The binding site on this phage protein from Bacillus thuringiensis posed a problem of mixed chemistry. Its helices carry leucine, isoleucine, valine and aromatic side chains interspersed with polar and charged groups, most of the latter acidic. A binder had to cover the nonpolar surface while leaving those groups either water or a suitable partner. All structures and effects described here were computed, by comparing predicted interfaces, and none was measured.

Target sequence: MVKQMNLKNLKADTKKLDEMKEEIIGDYKIQVNTHIRDTKIEEALREYLNDRDVAFKSGEPIEDVMAVYMFIILIKHFTSLNVPEGVDEKIETISTLIDLGLFWNVVEVLPDECITKFLGAIDIASKSITKNLEEIATVVDELQNKEIKELVEPVESKEE

Starting minibinder, 79 residues: NELIDLSLELMKTENDHLTAADKAYSLDAQVEENLNGPDKDKLKRLQDEFLATVQEVVDIYGELEEILEKQNAAYARSQ

In silico complex, binder last:
Amino acid sequence: MVKQMNLKNLKADTKKLDEMKEEIIGDYKIQVNTHIRDTKIEEALREYLNDRDVAFKSGEPIEDVMAVYMFIILIKHFTSLNVPEGVDEKIETISTLIDLGLFWNVVEVLPDECITKFLGAIDIASKSITKNLEEIATVVDELQNKEIKELVEPVESKEE
Amino acid sequence: NELIDLSLELMKTENDHLTAADKAYSLDAQVEENLNGPDKDKLKRLQDEFLATVQEVVDIYGELEEILEKQNAAYARSQ
Repeated sequence: MVKQMNLKNLKADTKKLDEMKEEIIGDYKIQVNTHIRDTKIEEALREYLNDRDVAFKSGEPIEDVMAVYMFIILIKHFTSLNVPEGVDEKIETISTLIDLGLFWNVVEVLPDECITKFLGAIDIASKSITKNLEEIATVVDELQNKEIKELVEPVESKEE
Repeated sequence: NELIDLSLELMKTENDHLTAADKAYSLDAQVEENLNGPDKDKLKRLQDEFLATVQEVVDIYGELEEILEKQNAAYARSQ
């Protein structure tokens, strides 16, 4: 169906992007988005990165928890489960779901598009971080090379 | 479920990448703190550790790219 591009038609189409379906997990029911908005993925990524920064500044070992932390972020943003805002509270929610044997069942109700889009967003962010550090490393390496040059070359230019 | 397994592998590798990157940024801050300080041996050690850690970040990002390629191939097969 081809229709005129205008804000009225665009807004009408956004309502279907908020549709949810019901899933049954054990004795529980949960609603999950059937469509994944790109702007919600960006919001989830921003929350993930902010929460990771908070966790690193705490000084606590976080490696094992962060391996699954991305999934609680996606559950928060794309299902009806009311996941708390705090990092410690999200970790407790993960632990509760794992202890009840439900965590991976909840993850599996997420559409594959959700996981794929989030991982793609992570890749873009990871690439940016890597390039930034490479630029800083170039400067540090140049400073070291300049020091080596002054030790090796400077018979003509070094002042003692 | 191959796609979920690959997603877990990528997330674990991404966690390693961010951990190494945070270490590199911390070392960069320590290099800056010591640039004009009196302990040139400490500065040299911090710079060397920073450069080595950045190489680790680069290497882990290469692993992320390989896992992502496997994920894309697995997704294409599931279609």

The binder lay against the target with two helices. Each step introduced two substitutions into the parent, the best design up to that point.

## Step 1: D22Q and L51M

D22Q with L51M was predicted to be tolerated. On binder helix 1, Gln22 reached the target's Phe56, whereas Asp22 had lacked a steady partner. On helix 2, Met51 covered the same target residues as leucine (Ala137, Val140 and Asp141), consistent with their similar size and hydrophobicity. The parent was retained.

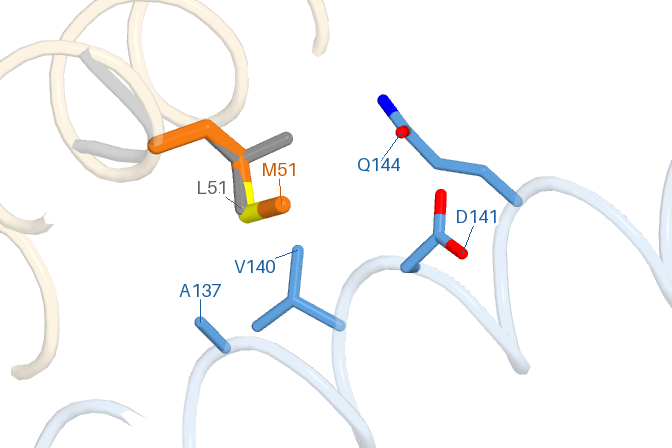
L51M beside target Ala137, Val140, Asp141 and Gln144, with the old side chain gray, the new one orange and the target's residues blue. In every panel, a dashed line is a polar contact in that particular model; a bond that most other predictions lack is treated as absent in the text.

## Step 2: F50Y and V58I

F50Y and V58I left the modelled interaction about as strong, and neither was kept. Tyr50 preserved phenylalanine's packing against target Ile136, Ala137 and Val140, and added contact with Leu133, including a backbone hydrogen bond. That bond may merely have repaid the cost of desolvating the hydroxyl. Ile58, like valine, rested on target Glu134.

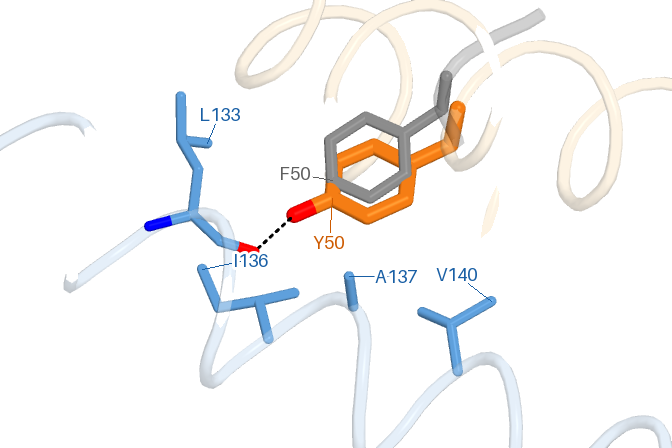
F50Y with target Leu133, Ile136, Ala137 and Val140.

## Step 3: H17Y and T19W

H17Y with T19W scored far below the parent and was discarded. His17 had lain against target Ser126 and Ile129 and hydrogen-bonded to Thr130, while Thr19 had no regular contact. The variant could not be placed reliably on the target, so either bulky ring might have been responsible.

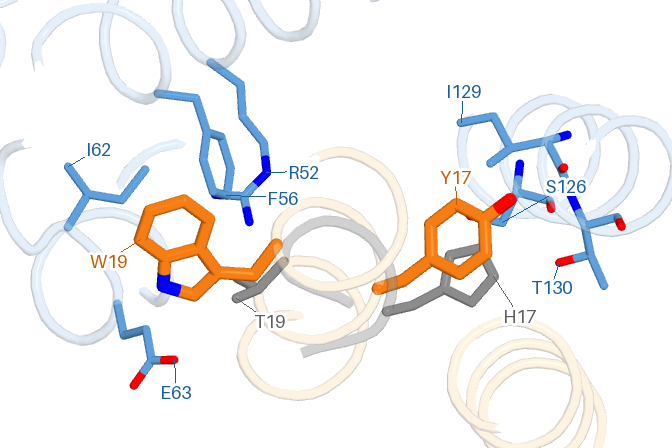
H17Y and T19W laid onto the parent's pose, near target Arg52, Ser126, Ile129 and Thr130.

## Step 4: A24I and D28L

A24I and D28L were predicted to destabilize the complex and were dropped. Ile24 met target Leu133, as alanine had, and Leu28 packed against Ile136, which aspartate had only grazed. However, binder Leu18 lost target Arg52, and binder Tyr25 lost its hydrogen bond to Asn132. The added bulk may have shifted helix 1.

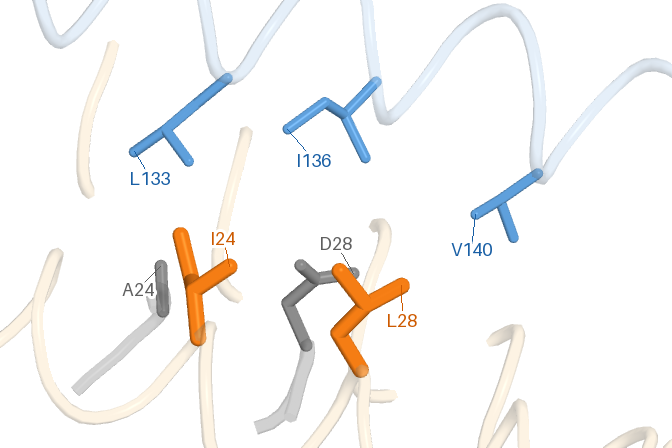
A24I and D28L with target Leu133, Ile136 and Val140.

## Step 5: A24V and Q47G

A24V with Q47G scored level with the parent, which stayed. Val24 remained on target Leu133, while Gly47 gave up glutamine's packing on Val140 and hydrogen bond to Gln144. The two helix 1 contacts lost in step 4 disappeared here too, so their loss alone did not explain that earlier result.

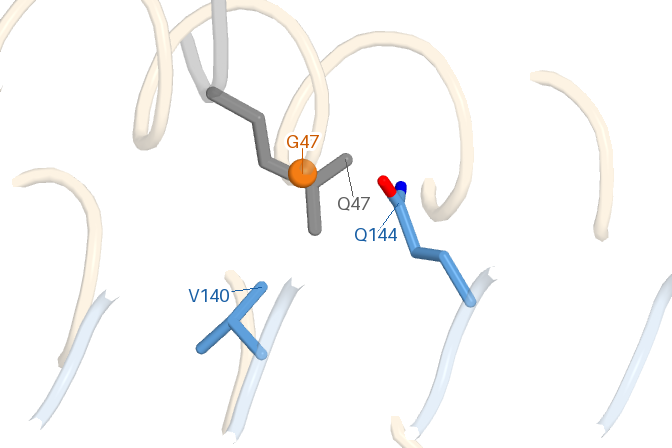
Q47G with target Val140 and Gln144.

## Step 6: H17F and V54A

The modelled interaction became weaker with H17F and V54A, and the pair was rejected. The binder adopted a different pose: position 17 moved from around target Thr130 to Leu133, Ile136 and Ala137, and position 54 left Leu133, Glu134 and Ala137 for Gln144. Phenylalanine cannot reproduce histidine's hydrogen bond, and alanine fills less space than valine; either could have allowed the slip.

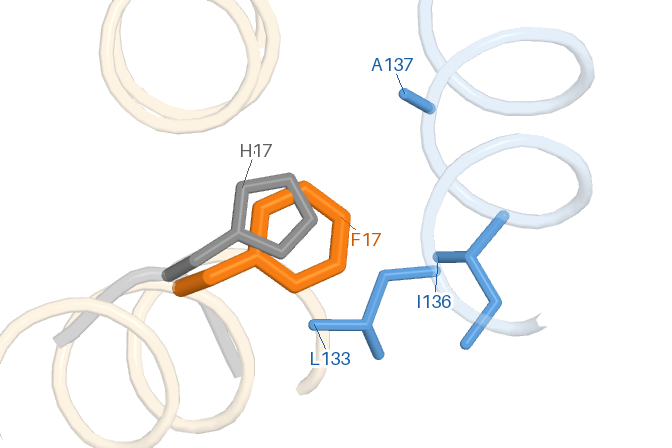
H17F with target Leu133, Ile136 and Ala137, the old binder laid onto the new pose.

## Step 7: D28E and Q47K

D28E and Q47K brought no predicted change, leaving the parent in place. The longer Glu28 packed against target Ile136. Lys47 kept contact with Val140 and Gln144 but exchanged glutamine's hydrogen bond for a salt bridge with Glu147. At the end of the interface, water probably competed for such polar partners.

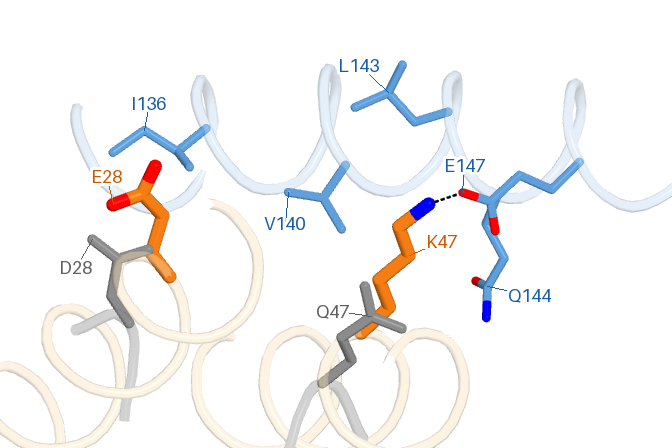
D28E and Q47K with target Ile136, Val140, Gln144 and Glu147.

## Step 8: Y25Q and V58Y

Y25Q with V58Y was predicted to be neutral and was not adopted. Gln25 lost tyrosine's hydrogen bond to target Asn132 and scarcely reached Leu133. Tyr58 stayed on Glu134, and binder Met11 gained contact with target Tyr69. The ring at position 25 appeared dispensable, unless these other changes compensated.

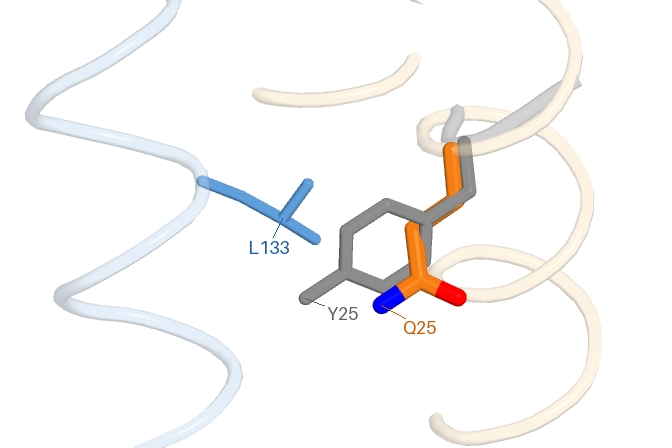
Y25Q with target Leu133, the old binder laid onto the new pose.

## Step 9: E14N and D16K

E14N and D16K produced a large predicted gain, and this variant became the parent. Asn14 kept glutamate's packing against target Ile122 and added a hydrogen bond to Ser126. Position 16 had no steady contact before or after. Elsewhere, binder Asp22 formed a salt bridge with target Arg52, binder Leu3 reached Asp112, and binder Glu65 no longer sat close to the like-charged Asp123.

A neutral amide should be easier to bury beside isoleucine than a carboxylate, and the pair raised the binder's net charge by three units opposite an acidic surface. Both explanations were plausible, but neither substitution was tested alone.

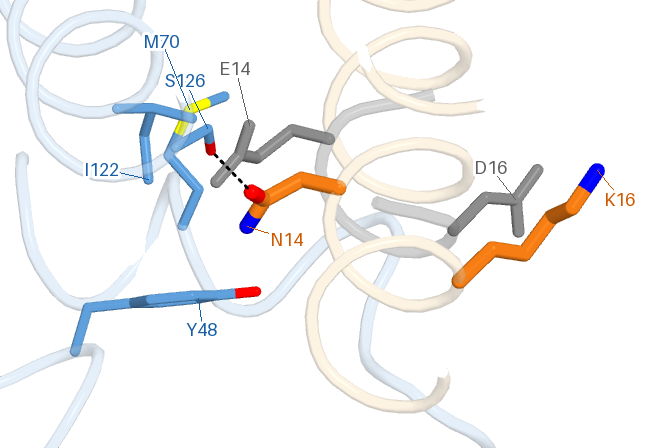
E14N and D16K with target Tyr48, Met70, Ile122 and Ser126.

## Step 10: H17F and L51K

H17F with L51K was predicted to be severely damaging and was abandoned. The pose changed, taking position 17 from the target's Ser126 and Thr130 to Ile136, Val139 and Val140, and position 51 from around Val140 to Glu147. As in step 6, phenylalanine settled on a more hydrophobic patch, suggesting that histidine had helped fix the alignment of the helices.

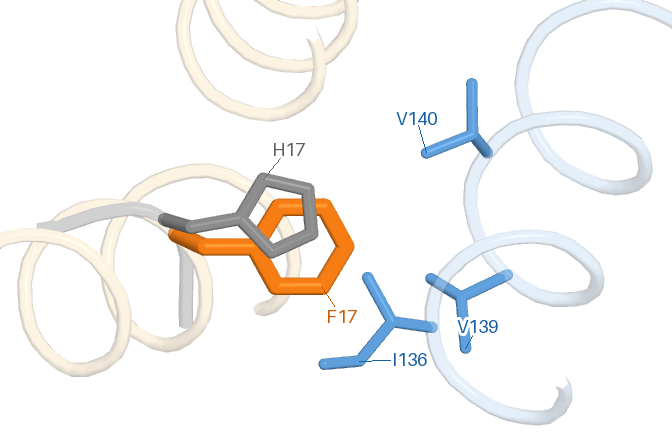
H17F with target Ile136, Val139 and Val140, the old binder laid onto the new pose.

## Step 11: L3E and L8S

L3E and L8S scored about the same as the parent, which was kept. Glu3 lost leucine's contact with target Asp112. Leu8 had packed against target Ala67, Val68, Phe71 and Trp104, whereas serine only brushed Ala67. Binder Glu65 also returned close to target Asp123. The contacts did not explain why these changes cost so little.

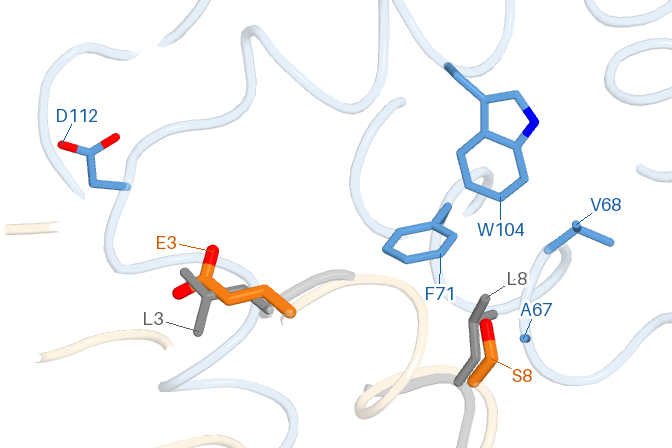
L3E and L8S with target Ala67, Val68, Phe71, Trp104 and Asp112.

## Step 12: A24L and Y25K

A24L with Y25K gave a predicted loss and was set aside. Leu24 still touched target Leu133, but Lys25 kept neither of tyrosine's contacts with Asn132 and Leu133. Binder Phe50 and Val57 also lost target Ala137 and Thr130, respectively. Since variants with Gln25 or Val24 had been tolerated, while one with Ile24 had not, crowding at position 24 was a reasonable inference.

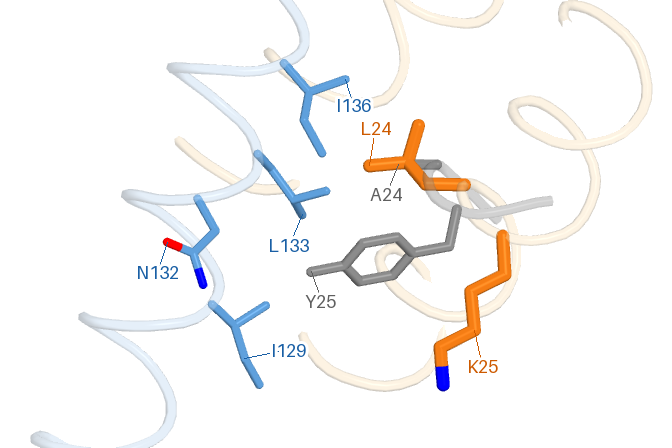
A24L and Y25K with target Ile129, Asn132, Leu133 and Ile136.

## Step 13: L64R and N72S

L64R and N72S made no appreciable difference to the modelled interaction, and neither was carried forward. Arg64 added a salt bridge to leucine's contact with target Asp123 and reached Ser126, while Ser72 lost asparagine's marginal contact with Thr116. Desolvating the charges may have offset their attraction.

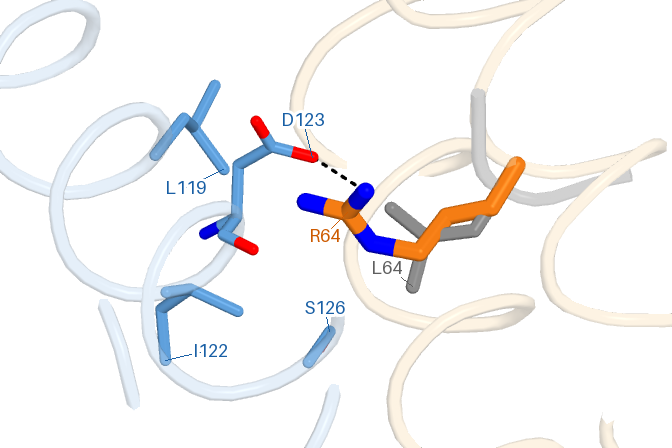
L64R with target Leu119, Ile122, Asp123 and Ser126.

## Step 14: I4S and F50Y

I4S with F50Y was predicted to destabilize the complex, so the parent stood. Ile4 had packed against target Phe71, Trp104 and Val107; the small, polar serine made only glancing contacts. Binder Leu3, Leu8 and Tyr75 each lost a contact too. Tyr50 behaved as in step 2, where it had been tolerated in the earlier parent, making lost hydrophobic packing at position 4 the likelier cause.

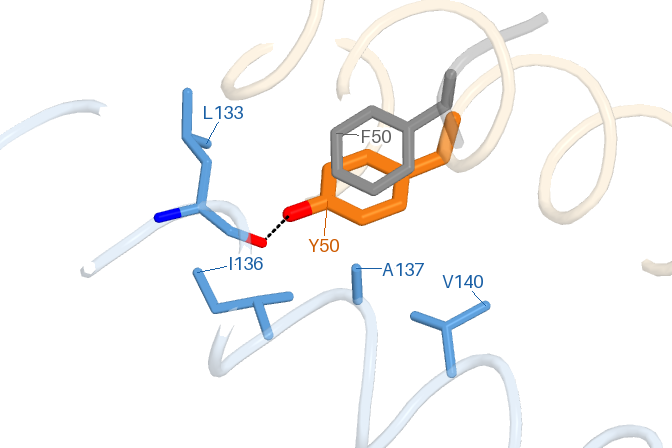
F50Y with target Leu133, Ile136, Ala137 and Val140.

## Step 15: M11Q and L68Y

M11Q and L68Y were predicted to be tolerated, without displacing the parent. Met11 had nestled among target Tyr48, Met70, Phe118, Leu119 and Ile122. Gln11 instead lay against Ala67 and Met70, hydrogen-bonding to their backbone, which perhaps compensated for the lost packing. Tyr68 added target Gly120 to leucine's contacts with Leu119 and Asp123.

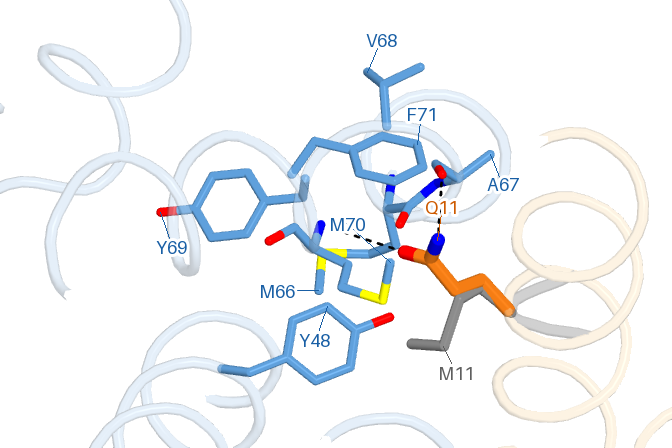
M11Q with target Tyr48, Ala67, Met70 and their neighbours.

## Step 16: H17F and Q47M

H17F with Q47M scored far below the parent and was rejected. No dependable pose emerged. The substitutions removed the side chains that had hydrogen-bonded to target Thr130 and Gln144, respectively. Because variants with glycine or lysine at position 47 had been tolerated, suspicion fell mainly on the loss of His17.

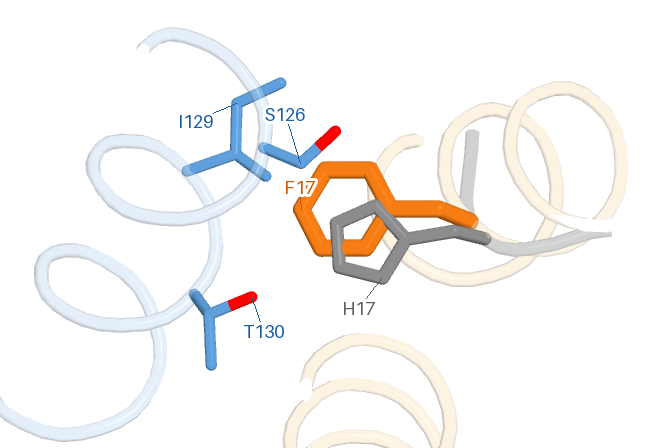
H17F laid onto the parent's pose, with target Ser126, Ile129 and Thr130.

## Step 17: L10M and Y75W

With L10M and Y75W, the modelled interaction was essentially unchanged, and the parent remained. Met10 touched target Leu119 as leucine had. Trp75 retained tyrosine's contacts with target Asp112 and Thr116 but not Glu113; this polar surface probably offered a larger ring little to bury.

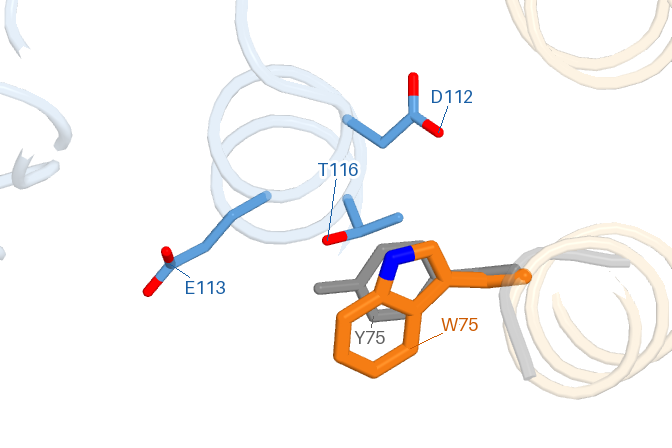
Y75W with target Asp112, Glu113 and Thr116.

## Step 18: S7Y and L51K

S7Y and L51K yielded neither a predicted gain nor a loss, and were not kept. Tyr7 extended serine's contact with target Leu119 to Phe71 and Ile115, although binder Leu3 and Leu8 each lost a contact. Lys51 left target Ala137 but stayed on Val140, forming a salt bridge with Asp141 and a hydrogen bond to Gln144. Its accommodation here further implicated H17F in step 10.

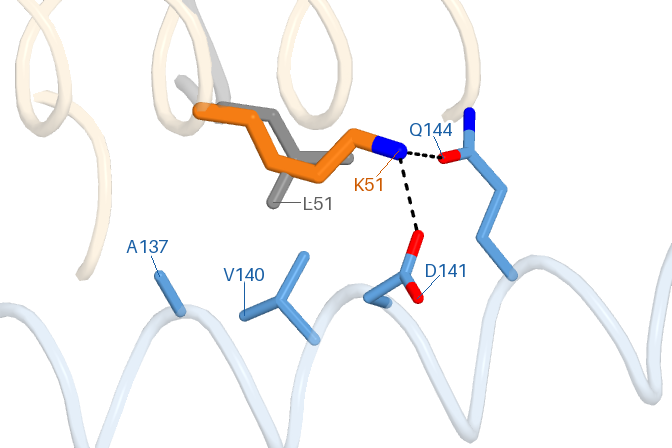
L51K with target Ala137, Val140, Asp141 and Gln144.

## Step 19: L10Y and Q71Y

L10Y with Q71Y was predicted to stabilize the complex, and both were kept. Tyr10 covered target Ile122 as well as Leu119. Whereas Gln71 had packed only on Leu119, Tyr71 also lay against Ile115 and Thr116, hydrogen-bonding to the threonine's side chain and backbone. Binder Lys12 gained contact with target Ala67. Tyrosine's combination of ring and hydroxyl seemed suited to this mixed surface, though the two contributions could not be separated.

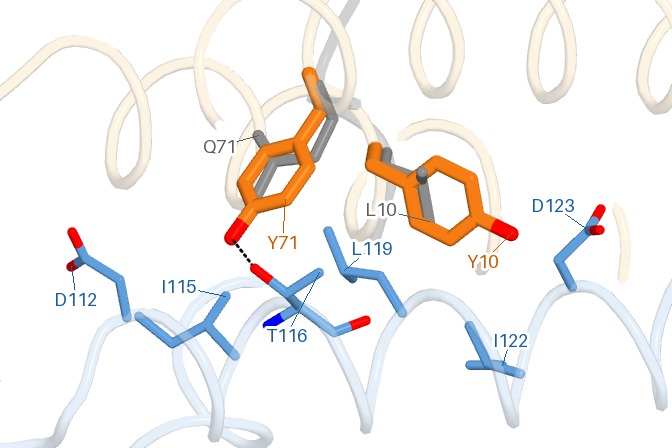
L10Y and Q71Y with target Ile115, Thr116, Leu119, Ile122 and their neighbours.

## The resulting design

The best design carried L10Y, E14N, D16K and Q71Y. It scored far above the starting binder, with a confidently predicted interface.

Final sequence: NELIDLSLEYMKTNNKHLTAADKAYSLDAQVEENLNGPDKDKLKRLQDEFLATVQEVVDIYGELEEILEKYNAAYARSQ

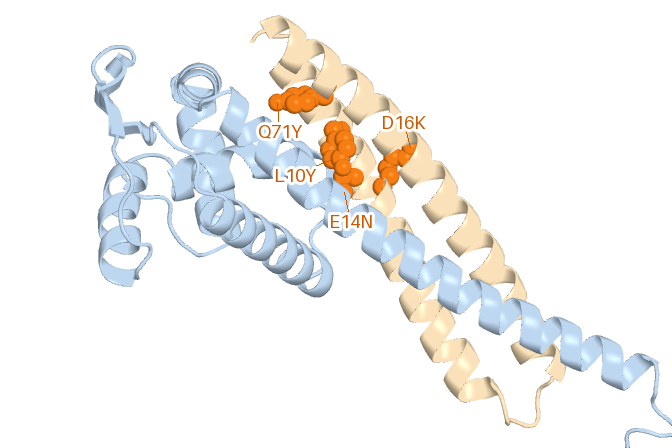
The final complex, with the target pale blue, the binder pale orange and the side chains that differ from the start as orange spheres.

The predictions favored small polar groups in the middle of binder helix 1: histidine at position 17, hydrogen-bonded to target Thr130, and asparagine at 14, bonded to Ser126 and introduced together with lysine at 16. They also favored tyrosines at 10 and 71, covering target Ile115, Leu119 and Ile122, and a hydrophobic side chain at 4 against Trp104 and Val107. Binder Phe50, Val54, Val57 and Tyr61 completed the modelled packing along the target helix from Asp123 to Val140, although Val57 and Tyr61 were never varied.

The changes to avoid were phenylalanine or tyrosine at 17, leucine or isoleucine at 24, and serine at 4, each inferred from paired substitutions. Binder positions 47, 51 and 58 accepted varied side chains, and variants with new salt bridges to target Asp123, Asp141 or Glu147 showed no predicted advantage.